# Side-chain swaps in a minibinder against an Mth938-like protein

The target was an Mth938-like domain-containing protein from Pseudomonadota.

Target sequence: MKFSLEQVGGLTIRAYDTGQVTVVIPPWHPLRGVVNIEQDDEGNAEFNDSFIISREHLTADWVPQTYDELQPEHLTTLLAYEPELILLGTGAQLRFPNGETMARIQEAGVGLEVMDTAAACRTFNILVAEGRNVVAALMMI

Starting binder: ELEELLEDAKTYGERFQVEAERLDNGYSVVTMNIIDKSGTEVEIYGPISEWIQIRLLKHYIKELQ

The two are predicted to dock like this:
């Protein structure tokens, strides 16, 4: 599915398919044209592995590639971004973390929402358009 | 606010179908089926918090207006 929600000021997800998510880096974004981020002339960056995205941050430096690899510390490292909400995309199918994992994030005062990655992509764009401080950690579909 | 949005969604009939069942932990199991202006069906799923439900409902009601 592809989106047309391209907003000035924040990173957004342009499209997703099996094994691939495309991010749009807007023209005035600090990450536009940064040489260590592979992007085309239109600011599209493609990801084929798990990655982290927020309005301001974009990195493939996130360890778990599948849900079975997910450990609580993989989510608690996201607290360094100081989000109001962590949005976890679990891949092609919805998978829930255990209660201990959920509790660790909630104890930090941060919301945690868990969705399959396609839903997470759509939800991320909606929340970014509202100006919300959301960090999405997305596993490939 | 959530109940008002759920009632508003019902006014769109088949274009916006929402089923939500609240869990003891404040989350709800939610299914939303939306047919946008282009005829594309969009699905939203749970369990999700009330906060997310409100955000999604507001967004999709606005899309349907």
């Amino acid at each position: 599915m592809k989106f047309s929600l391209e907003q000035v000021g924040g990173l957004t997800i342009r499209a997703y398919d099996t094994g691939q998510v495309t991010v749009v880096i807007p023209p005035w974004h600090p990450l536009r044209g940064v040489v260590n981020i592979e992007q085309d002339d239109e600011g599209n960056a493609e990801f084929n592995d798990s990655f982290i995205i927020s309005r301001e941050h974009l990195t493939a430096d996130w360890v778990p590639q599948t849900y079975d690899e997910l450990q609580p510390e993989h989510l608690t490292t996201l607290l360094a971004y100081e989000p109001e909400l962590i949005l976890l995309g679990t891949g092609a199918q919805l998978r829930f973390p255990n209660g201990e994992t959920m509790a660790r994030i909630q104890e930090a005062g941060v919301g945690l929402e868990v969705m399959d990655t396609a839903a997470a992509c759509r939800t991320f764009n909606i929340l970014v358009a509202e100006g919300r401080n959301v960090v999405a950690a997305l596993m490939m579909i | 606010e959530l109940e008002e949005l759920l009632e508003d969604a019902k006014t769109y009939g088949e274009r916006f179908q929402v089923e939500a069942e609240r869990l003891d932990n404040g989350y709800s199991v939610v299914t939303m089926n939306i047919i946008d202006k282009s005829g594309t069906e969009v699905e939203i799923y749970g369990p999700i918090s009330e906060w997310i439900q409100i955000r999604l409902l507001k967004h999709y009601i606005k899309e349907l207006q």

Nothing was measured in a lab: the structures and the effect of each swap were all computed predictions.

## Helix 2 and strand 3 of the binder

The first mutant, L56N, replaced a helix 2 leucine that only grazed the target's Thr123 and Ile126. The short version: likely much worse binding. No reliable bound arrangement emerged, so the reason is a guess, but a polar amide may have been a poor fit for a greasy spot. The starting binder remained the template, meaning the best design so far.

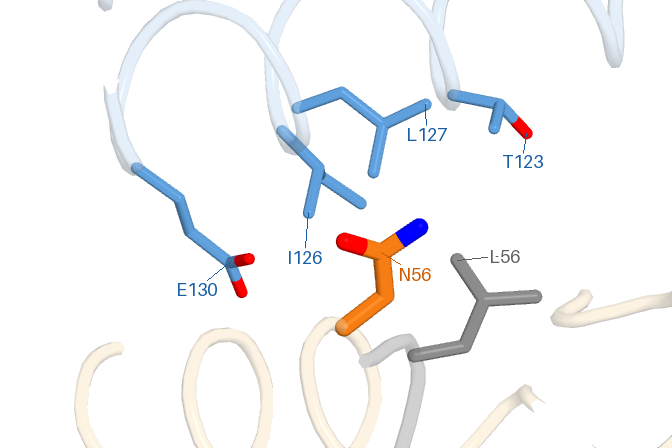
L56N overlaid on the earlier design's pose, with the old side chain gray, the new one orange, and target Thr123, Ile126, Leu127 and Glu130 blue. Throughout, dashed lines are the polar contacts of just the one model drawn; only those that persist from model to model count as bonds in the text.

Y45K changed a strand 3 tyrosine that rested on target Ala119 and hydrogen-bonded to Arg122. This mutant gained a great deal of predicted affinity and became the template. The lysine only brushed target Leu94, Met115, Asp116 and Ala119. Elsewhere, binder Leu23 and Tyr27 settled onto target Phe96, and Tyr27 bonded to the backbone of target Pro97, so losing the ring may have let the sheet seat better.

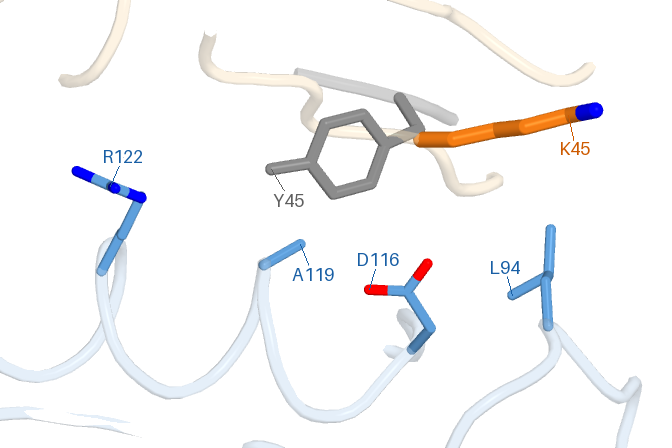
Y45K with target Leu94, Asp116, Ala119 and Arg122.

In helix 2, H59E swapped out a histidine lying against target Ile126. Relative to the template, it sharply lowered predicted affinity. Glutamate still touched Ile126, and binder Lys45 gained hydrogen bonds to target Asp116, but binder Val42 left target Arg122 and the Tyr27 bond to Pro97 broke. A charge against a hydrophobic side chain may have been costly.

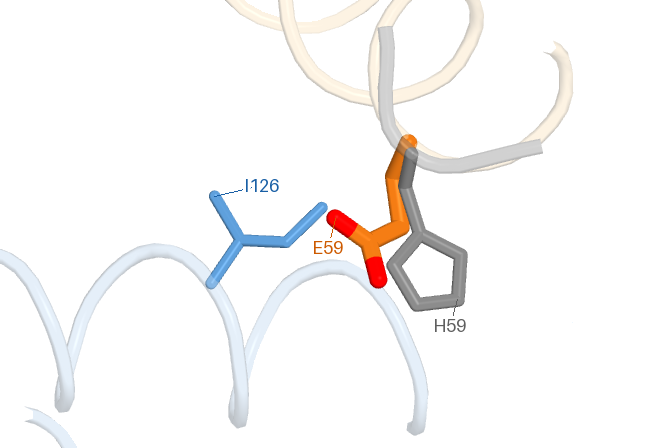
H59E beside target Ile126, with the old binder overlaid on the new pose.

V42F enlarged a strand 3 valine that leaned on target Arg122. Predicted affinity went up, and the swap joined the template. Phenylalanine kept the same partner, probably offering the arginine a broader, flatter surface to lie on.

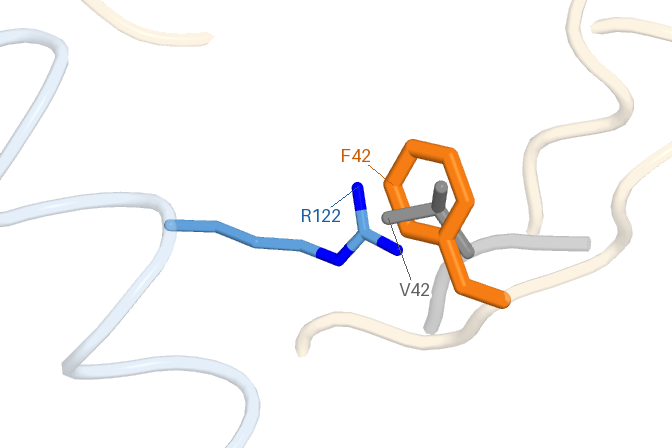
V42F next to target Arg122.

## Along the face of helix 2

I52R put arginine in place of an isoleucine that sat against target Glu113 and Leu127. In short, binding was likely far weaker. The mutant could not be placed on the target with confidence. A long, charged side chain plausibly did not fit this sheltered site, even with a glutamate nearby.

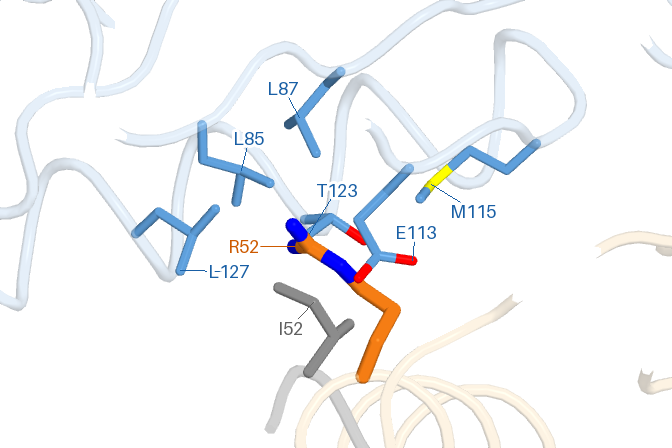
I52R among target Leu85, Leu87, Glu113, Met115, Thr123 and Leu127.

H59S shortened the histidine on target Ile126 to serine. The mutant lost much of its predicted affinity. Serine hydrogen-bonded to target Arg122 instead, and despite some new contacts elsewhere, binder Phe42 came off Arg122 and binder Ile52 came off target Leu127. The new bond apparently did not make up for the lost packing.

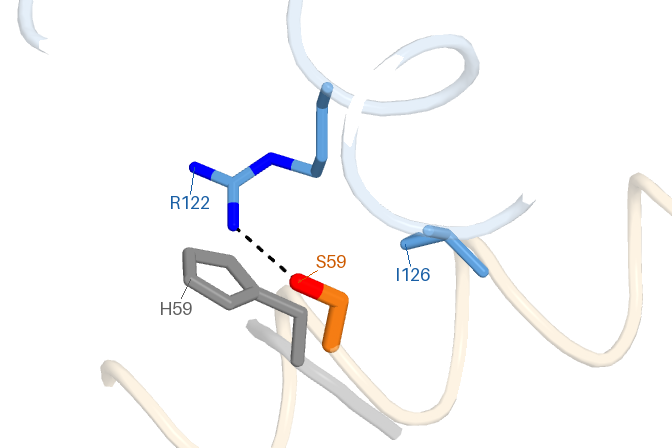
H59S with target Arg122 and Ile126, the old binder superimposed on the new pose.

R55E reversed the charge of an arginine that formed a salt bridge with target Glu130 while sitting near the positive Arg132. Modelled affinity stayed about level with the template, which kept Arg55. The glutamate paired with Arg132 and touched target Leu127, but now sat near the negative Glu130. One attraction and one repulsion seem to have been traded for their mirror image.

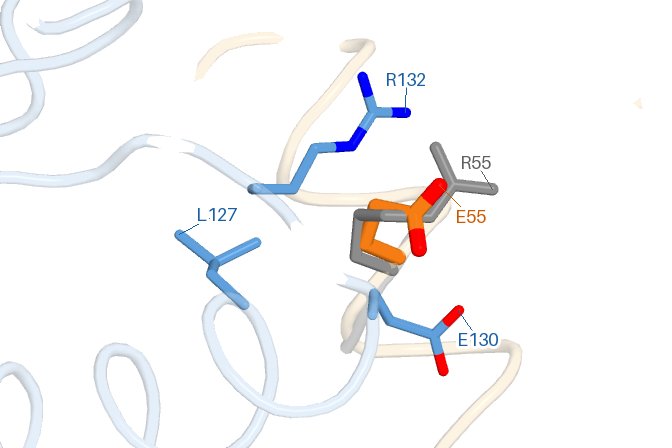
R55E with target Leu127, Glu130 and Arg132.

## Strand 2 and the middle of helix 2

On strand 2, Y27V replaced a tyrosine that touched target Phe96 and bonded to the Pro97 backbone. Predicted affinity went down. Valine still reached Phe96 but could not make the hydrogen bond, and binder Val29 lost contact with target Leu94. The missing ring may have loosened the packing, though this mutant could not separate ring from hydroxyl.

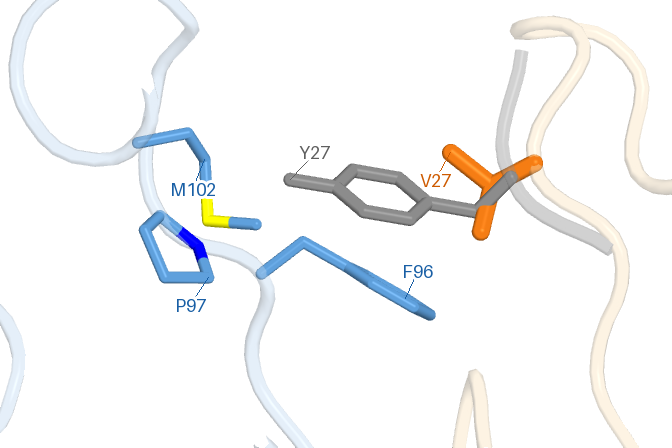
Y27V with target Phe96, Pro97 and Met102.

L56V trimmed the helix 2 leucine, which in this template rested on target Thr123. The short answer was likely no change in binding, and leucine stayed. Valine made light contact with target Thr123 and Ile126, while binder Ile52 also reached Thr123. A smaller nonpolar side chain appeared to be enough.

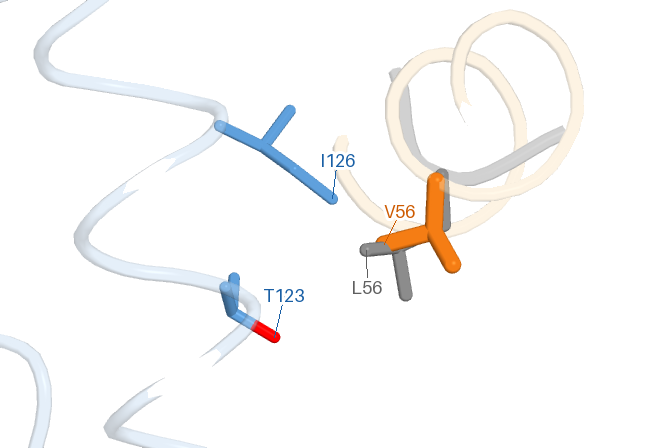
L56V beside target Thr123 and Ile126.

L56Q exchanged the same leucine on Thr123 for glutamine. This mutant suffered a large loss of predicted affinity, even though the amide hydrogen-bonded to Thr123. Together with asparagine and valine, it suggested that the position needed hydrophobic character, perhaps because one hydrogen bond could not repay the cost of stripping water from an amide.

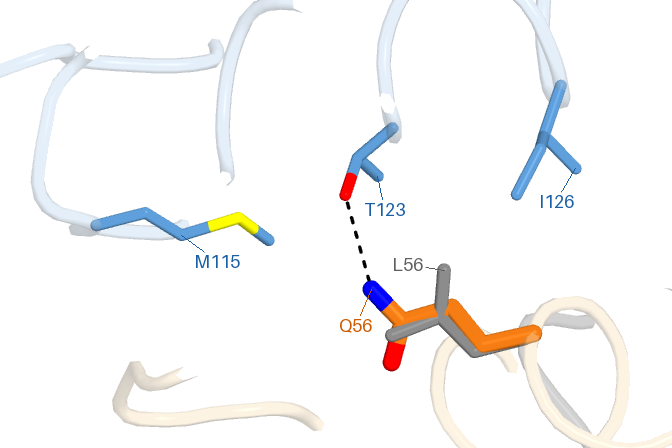
L56Q with target Met115, Thr123 and Ile126.

I52L moved the branch point of the side chain touching target Glu113 and Leu127. Against the template, it raised predicted affinity and was carried forward. Leucine held both contacts and added target Thr123, although binder Leu56 lost that residue and binder Val29 lost target Leu94. Leucine's shape probably filled the site better, and it generally suits helices better than isoleucine does.

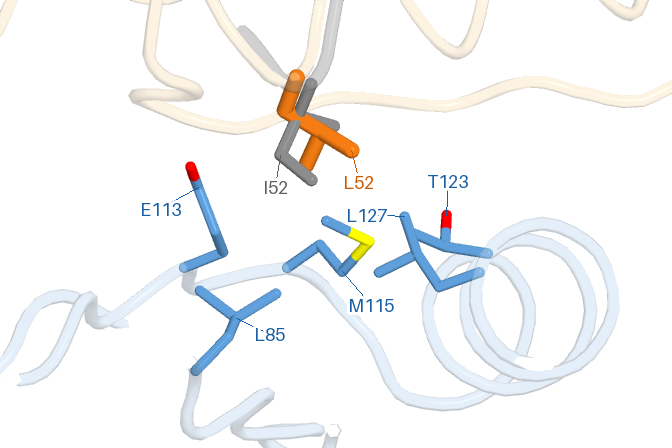
I52L among target Leu85, Glu113, Met115, Thr123 and Leu127.

H59L substituted leucine for the histidine on target Ile126. Predicted affinity fell steeply. Leucine still lay against Ile126, and binder Val29 regained target Leu94, so the contacts did not explain the drop. With acidic, small polar and aliphatic replacements all faring badly, histidine's combination of flatness and polarity may have mattered.

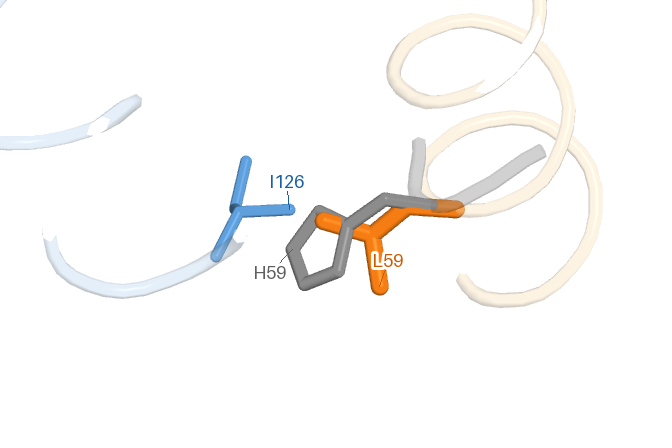
L59 and the original histidine of the H59L swap beside target Ile126.

## Across strands 2 and 3

P47M replaced a strand 3 proline that contacted target Leu94, Phe96 and Val114. The upshot was likely better binding, and this mutant became the template. Methionine lay against target Phe96, Met102 and Val114 and made a backbone-to-backbone hydrogen bond with Val114. Binder Leu23 and Tyr27 left Phe96, with Tyr27 shifting to target Met102 and Leu112. Proline lacks a backbone NH, so better strand pairing may have helped alongside the longer side chain.

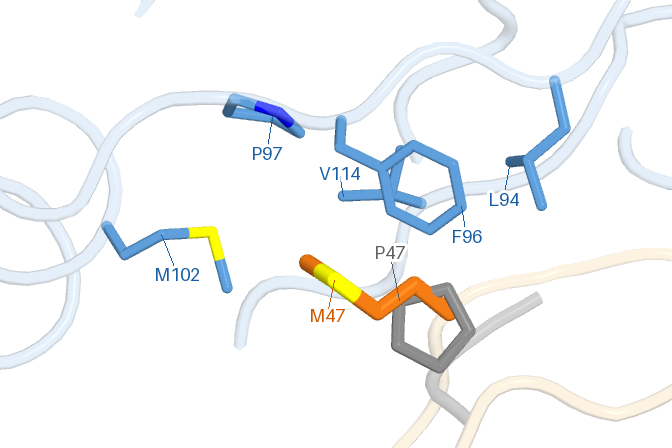
P47M with target Leu94, Phe96, Pro97, Met102 and Val114.

Y27F removed the hydroxyl from binder Tyr27, which now touched target Met102 and Leu112 and hydrogen-bonded to Gln106 and the Leu112 backbone. The mutant roughly kept its predicted affinity, and the template kept tyrosine. Phenylalanine retained only the Met102 contact. The ring thus seemed to matter more than the hydrogen bonds, although valine had been tried on an earlier template with different contacts.

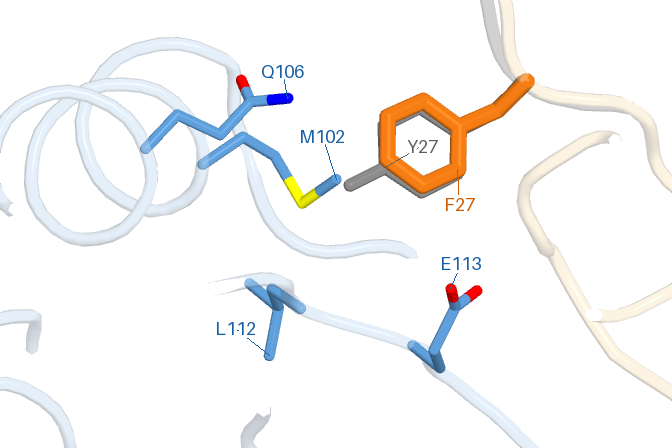
Y27F with target Met102, Gln106, Leu112 and Glu113.

F42Q put an amide where the strand 3 ring had rested on target Arg122. Compared with the template, it lowered predicted affinity. Glutamine both touched and hydrogen-bonded to Arg122, and the backbone of binder Glu43 bonded to it too. As with valine, the comparison suggested that this arginine was better served by an aromatic face.

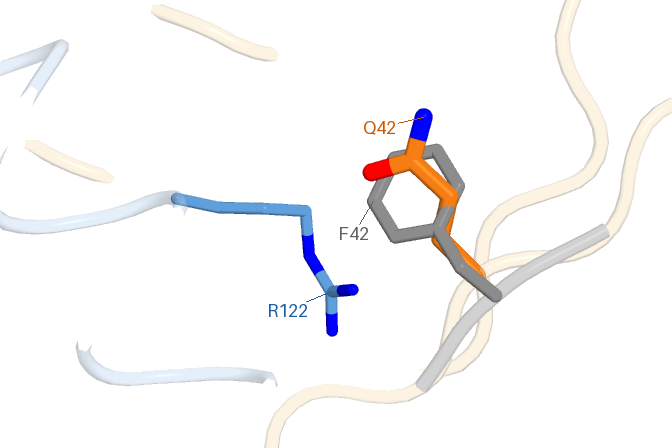
F42Q next to target Arg122.

I48Y changed a strand 3 isoleucine that sat on target Met115. Predicted affinity dropped. Tyrosine touched the same methionine, so the contacts gave no clear reason, though the ring may have been too bulky.

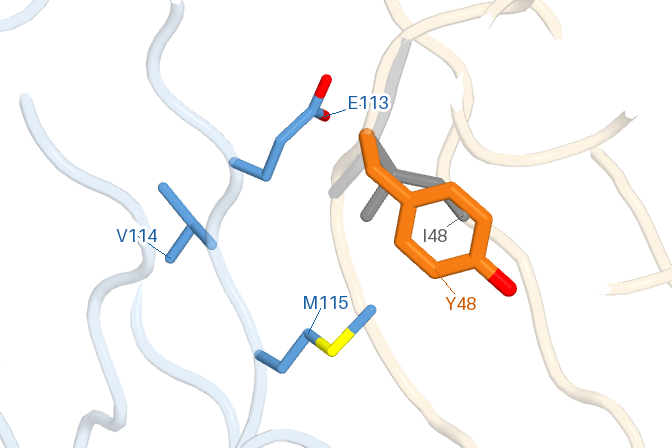
I48Y with target Glu113, Val114 and Met115.

## What this target wants from a binder

The best design overall carried V42F, Y45K, P47M and I52L. It was predicted to bind far better than the start, with a confidently modelled interface.

Final binder: ELEELLEDAKTYGERFQVEAERLDNGYSVVTMNIIDKSGTEFEIKGMISEWLQIRLLKHYIKELQ

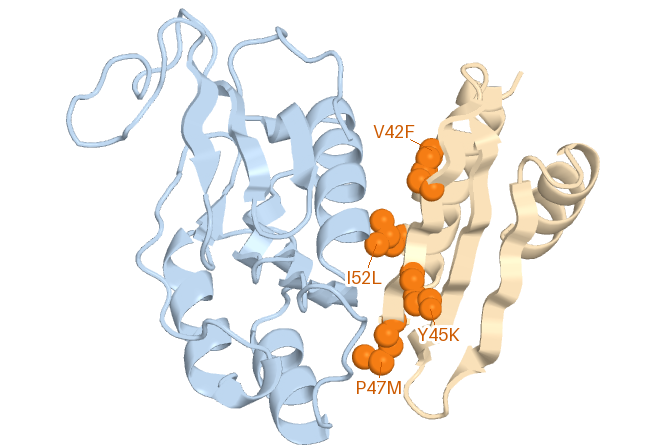
The final complex, with the target pale blue, the binder pale orange and the side chains that differ from the start as orange spheres.

On the binder's sheet, the predictions favored a strand 3 able to pair its backbone with target Val114 and Asp116, with methionine over proline at 47 and lysine over tyrosine at 45. They also favored an aromatic ring at 42 against target Arg122, isoleucine over tyrosine at 48 on target Met115, and a ring at 27, with or without its hydroxyl.

On helix 2, they favored leucine at 52 against target Glu113, Thr123 and Leu127, a nonpolar residue at 56, and histidine at 59 on target Ile126. Position 55 accepted either charge. The swaps to avoid were arginine at 52, amides at 56 and every tested replacement of His59. At 42, 56 and 59, polar swaps that added a hydrogen bond still lowered predicted affinity.